The starting design was a 63-residue minibinder with three helices, set against a bacterial PTS EIIA type-2 domain-containing protein. All structures here were computed, so every effect on binding is a prediction, not a measurement.

Target sequence: MLSGRQGKQKNTLIKTIRINCKGGSMAVSEYFDKNLCIMKLDGKDKEGVVKEIAAKMIQGGKIKNEEKFVKDVLKRESLGSTGIGNNVAIPHARTDAVDSFTIGFGKSGEGIEFNALDGEKVNLVFLMGANPSELNLYLRILADLSKLLMNNYFRQELLAAESSEDVLEVIKKFEGS

Starting design: MTRDEQLIALLVEVVYELRKVGKTPKQRAFARHVAKMLLDEAGVNVDVTEEELSELIDEYARQ

The binder's second helix supplied much of the interface. At one end, Phe30 lay between the target's Ile84 loop and its Leu149 and Met150. At the other, Glu41 formed a salt bridge with target Arg76 and a hydrogen bond to His92. The first helix ran along the target's helical surface from Leu135 to Met150, while the third reached target Lys10 and Ile17. Each trial was compared with its parent, the best design up to that point.

Trial 1 combined E13D, V21S and E41M, and roughly matched the parent in silico. Binder Met41 traded the polar bonds to target Arg76 and His92 for packing against Leu139 and Leu142, while binder Asp13 gained a salt bridge to target Arg140. Gains and losses may have cancelled, and the parent stayed.

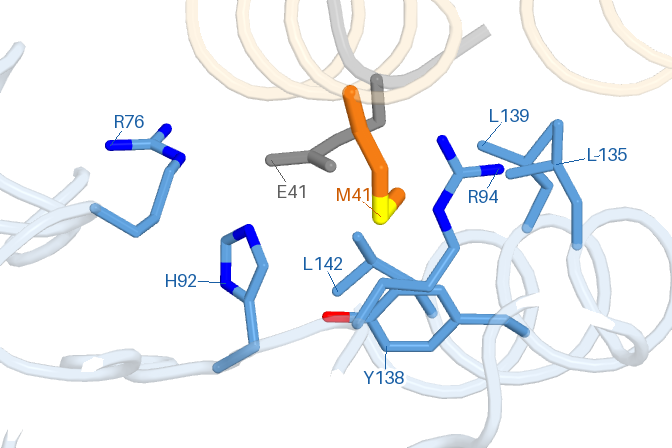
E41M, with the old side chain gray, the new one orange, and target residues including Arg76, His92 and Leu139 blue. Each close-up shows one of several predicted models, with close polar atoms joined by dashes; some don't hold up in repeat predictions, and the text doesn't count them.

With I8K, K26H and L38K, trial 2 underperformed badly in silico. The variant could not be placed reliably on the target. Binder Ile8 had rested on target Leu13, and binder Leu38 on target Leu142 and Ala143, so charged lysines plausibly suited these nonpolar patches poorly.

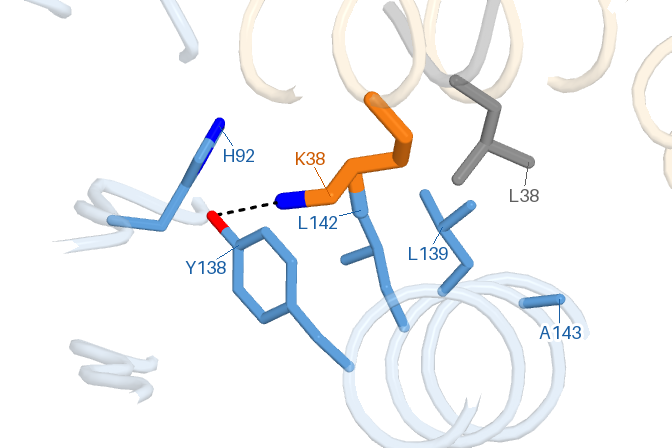
L38K beside target Leu139, Leu142 and Ala143.

Trial 3 introduced E41R, E51R and E52I and underperformed by a wide margin. No dependable pose emerged. Of the replaced binder residues, only Glu41 had made steady contact, and an arginine there might repel its former partner, target Arg76.

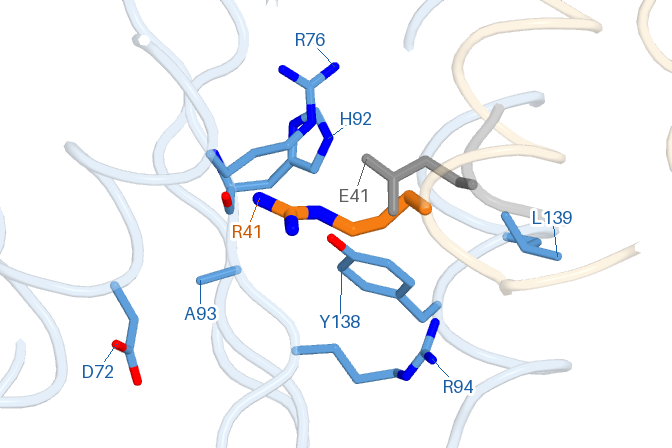
E41R laid onto the parent's pose, near target Arg76, His92 and Arg94.

V14M, F30W and D47V left trial 4 about level with the parent, and were not kept. Binder Met14 reached beyond target Ala143 to Leu139 and Arg140. Binder Trp30 preserved the old ring's packing and hydrogen-bonded to the backbone of target Ser146, but binder His33 lost its bond to target Ile84, perhaps offsetting the gains.

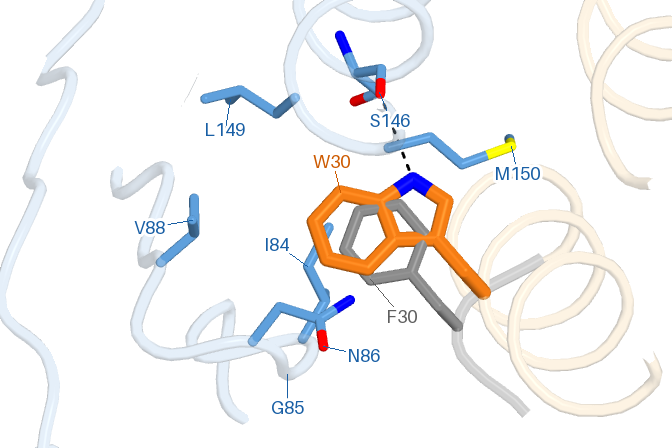
F30W among target Ile84, Asn86, Ser146 and Met150.

Trial 5, carrying G22L, D47W and L56I, underperformed in silico. These positions at most grazed the target, before or after. Elsewhere, binder Met1, Gln27 and Tyr60 lost their packing against target Thr16, Met150 and Ile17, respectively, suggesting a shift in how the binder sat.

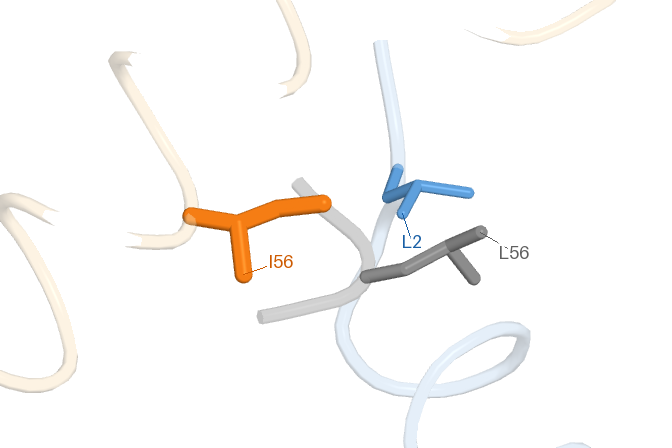
L56I near target Leu2, with the parent laid onto the variant's pose.

In trial 6, E5P, L18Q and Q63M made little computed difference, leaving the parent in place. Binder Gln18 gave up leucine's contacts with target Lys147 and Met150. In possible compensation, binder Pro5 and Met63 added packing against target Thr16 and Ile17, and binder Glu17 paired with target Lys147.

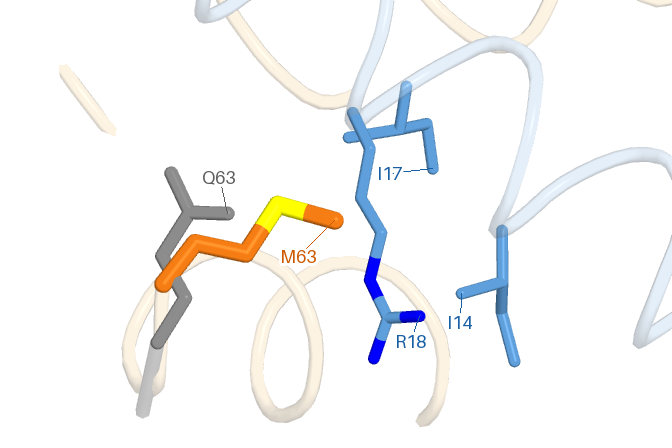
Q63M alongside target Ile14, Ile17 and Arg18.

Trial 7 combined F30Y, H33R and V46D and far outperformed the parent in silico. Binder Tyr30 kept an aromatic ring against the target's Ile84 loop and Met150, and added a hydrogen bond to the Ser146 backbone, which phenylalanine's side chain cannot make. Binder Arg33 retained histidine's contacts with target Ile84 and Leu117, while Asp46 only brushed the target. Binder Glu17 and Glu52 also gained polar bonds to target Lys147 and Ser3.

The tyrosine hydroxyl is a tempting explanation, but no variant isolated it, and tryptophan had made a similar bond in trial 4 without a net gain. All three mutations were carried forward.

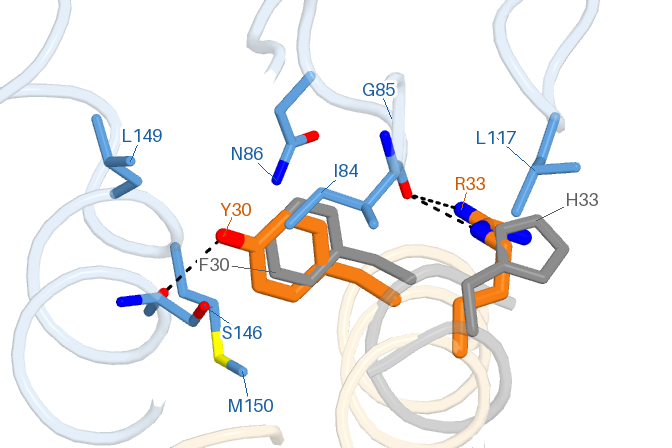
F30Y and H33R with target Ile84, Leu117, Ser146 and Met150.

L18W, Y30D and E41Y came together in trial 8, which heavily underperformed the new parent. Its placement was too uncertain to interpret. Judging from the parent, losing both the binder's ring beside target Ile84 and its acid facing target Arg76 was probably costly.

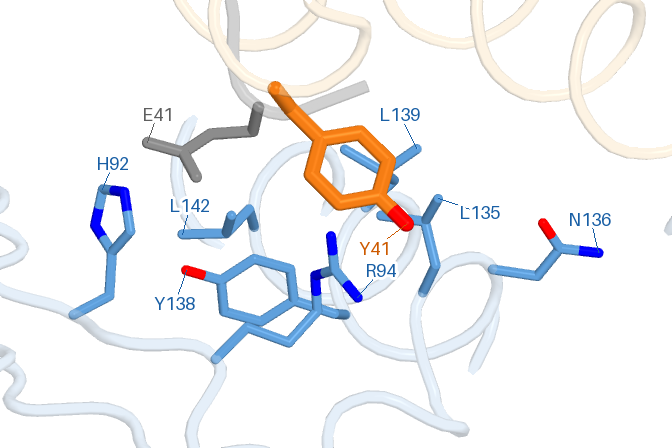
E41Y laid onto the parent's pose, near target His92, Tyr138 and Leu139.

Trial 9 tested L7E, L18F and A61G, and underperformed sharply in silico. Binder Phe18 spread onto target Ala143 and Ser146, but the salt bridge to target Lys147 disappeared. Binder Glu7 also put a charge against nonpolar target Leu135, and glycine may have loosened the third helix. Any of these could have outweighed the added packing.

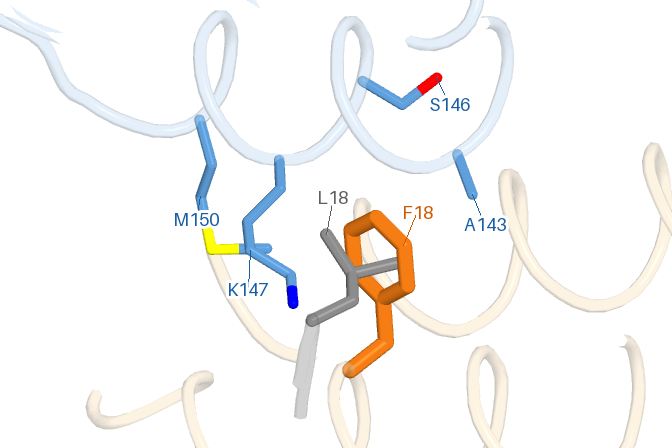
L18F beside target Ala143, Ser146, Lys147 and Met150.

The E17Q, Y30F and R33N variant of trial 10 greatly underperformed. Neutral Gln17 in the binder could not keep the salt bridge to target Lys147, and binder Phe30 still packed but lost the hydrogen bond to target Ser146. Binder Asn33 preserved arginine's contacts, making the missing polar bonds the likelier cause.

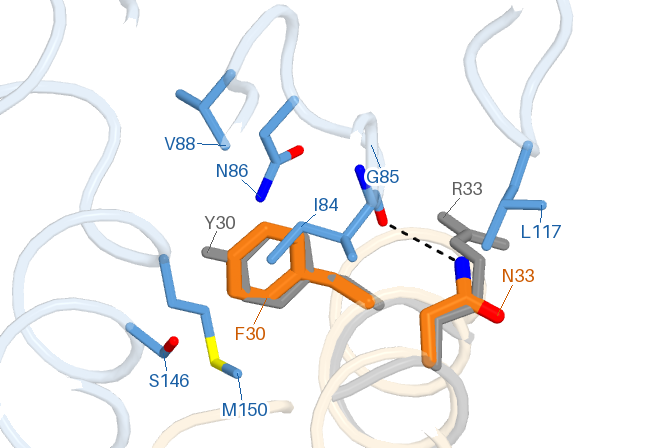
Y30F and R33N with target Ile84, Leu117 and Ser146.

Trial 11 brought L10F, V14F and V48R, and substantially underperformed in silico. Binder residue 10 moved from target Asn136 and Leu139 to Arg140 and Ala143, and binder Phe14 reached target Lys147. The salt bridges from binder Glu13 and Glu17 to that arginine and lysine vanished, possibly crowded out by the rings.

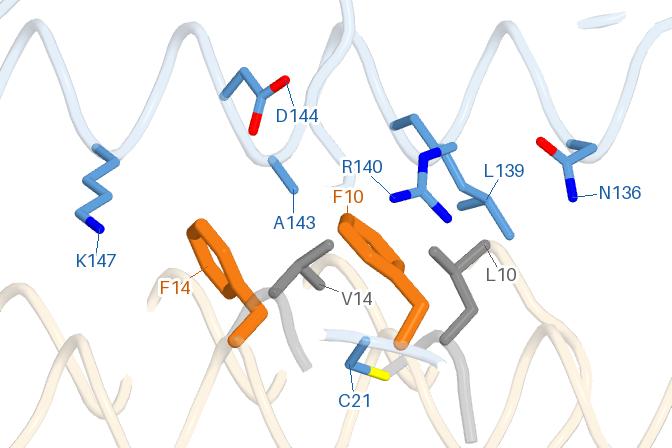
L10F and V14F facing target Leu139, Arg140, Ala143 and Lys147.

E52D, alone in trial 12, underperformed the parent. Binder Glu52 had hydrogen-bonded to the side chain and backbone of target Ser3, whereas aspartate, one carbon shorter, simply leaned on target Leu2. Lost reach may explain the result, though the salt bridge to target Lys147 also went missing.

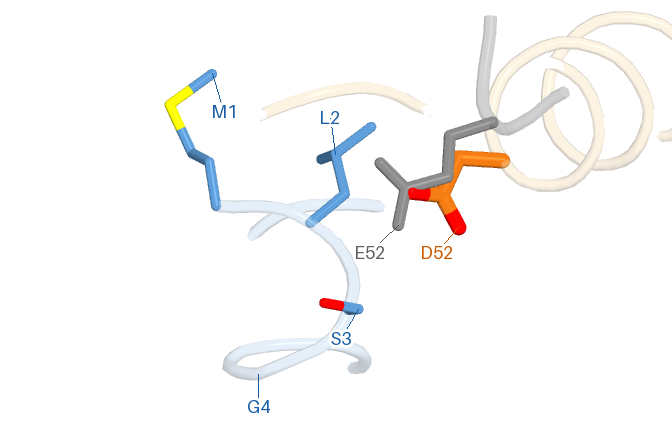
E52D next to target Met1, Leu2, Ser3 and Gly4.

D47V, alone in trial 13, outperformed the parent in silico and was kept. Both side chains in this binder loop only skimmed target Met1 and Leu2, so the contacts do not explain the gain. The same mutation had been part of the level result in trial 4, in different company.

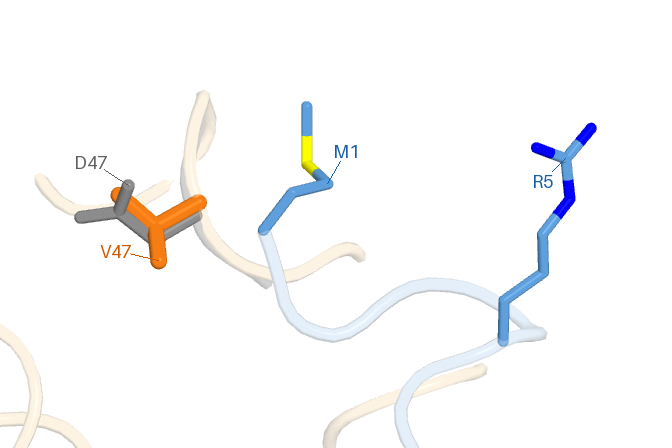
D47V near target Met1 and Arg5.

With L18S, Y30S and E55P, trial 14 underperformed by a large margin. Binder Ser30 found a hydrogen bond to the backbone of target Ile84 but surrendered the ring's packing. Binder Ser18 lost touch with target Lys147, and binder Pro55 removed a salt bridge to target Lys10. The serines probably left too much surface uncovered, and proline may have disturbed its helix.

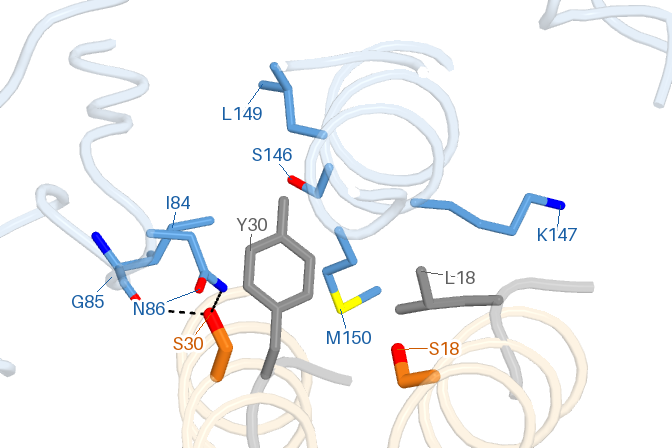
Y30S and L18S with target Ile84, Ser146, Lys147 and Met150.

Trial 15 introduced V14L, G22A and I57V and outperformed in silico, becoming the parent. Binder Leu14 extended from target Ala143 to Leu139 and Arg140, as methionine had, with the neighboring salt bridges intact. Binder Ala22 settled against target Met150, while binder residue 57 still made no steady contact. A closer nonpolar fit is plausible, though no single mutation can take the credit.

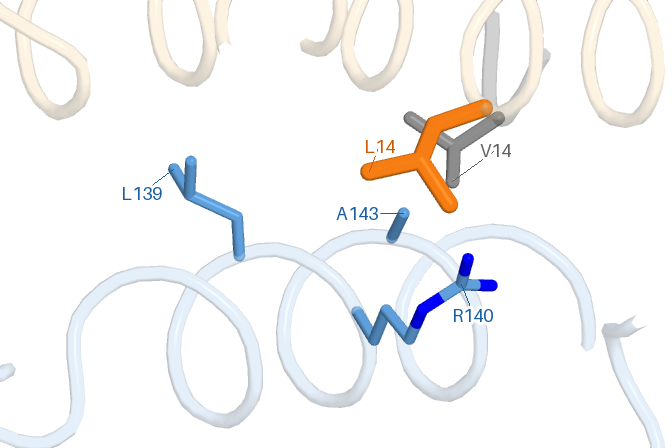
V14L facing target Leu139, Arg140 and Ala143.

E5K, I8F and A22I made up trial 16, which underperformed severely in silico. Binder Phe8 gained packing against target Leu13, and binder Lys5 grazed the same residue. However, binder Ile22 scarcely met target Met150, and binder Glu59 lost contact with target Ile14. As with leucine in trial 5, a bulky residue 22 may have fitted the binder's loop poorly.

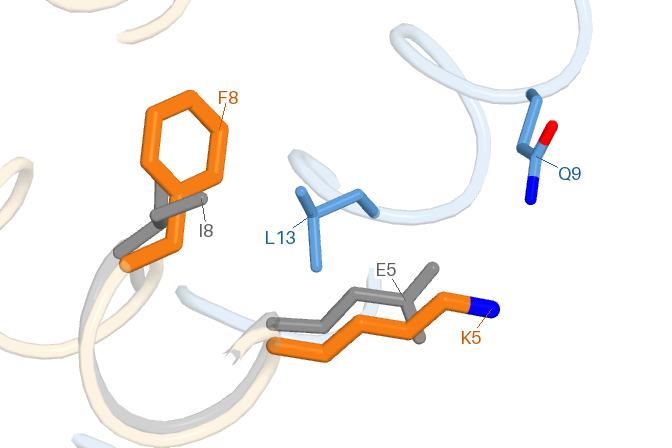
I8F and E5K near target Gln9 and Leu13.

The best design overall came from trial 15. Carrying V14L, G22A, F30Y, H33R, V46D, D47V and I57V, it far outperformed the start in silico, with a confidently predicted interface.

Final design: MTRDEQLIALLVELVYELRKVAKTPKQRAYARRVAKMLLDEAGVNDVVTEEELSELVDEYARQ

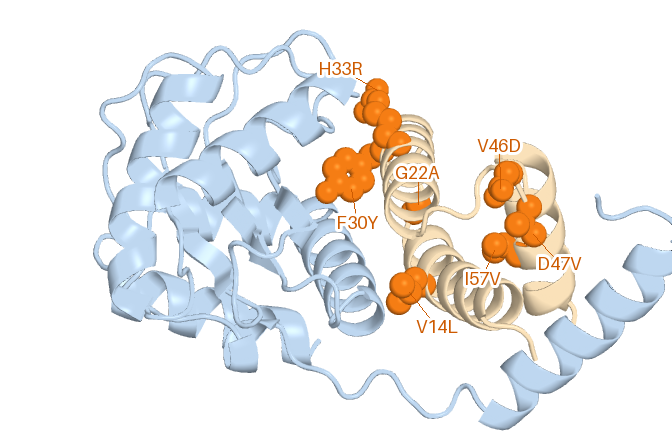
The final complex, with the target pale blue, the binder pale orange and side chains that differ from the start as orange spheres.

For this target, the predictions favor a second helix with an aromatic residue at position 30, preferably tyrosine, covering the target's Ile84 loop and bonding to its Ser146 backbone. Binder Arg33 holds the same loop, though histidine and asparagine made similar contacts. Nonpolar Met37 and Leu38 in the binder cover the patch around target Leu139 and Leu142, and binder Glu41 meets target Arg76 and His92, with methionine tolerated there in one combination.

Along the binder's first helix, the models favor leucines at 10, 14 and 18, with acids at 13 and 17 to pair with target Arg140 and Lys147. Elsewhere in the binder, they favor a small residue at 22, valine over aspartate at 47, and glutamate over aspartate at 52. Only those last two preferences were tested alone. The combined mutations suggest avoiding large rings at 10, 14 and 18, charges at 7, 8 and 38, a positive charge at 41, and small polar residues at 30.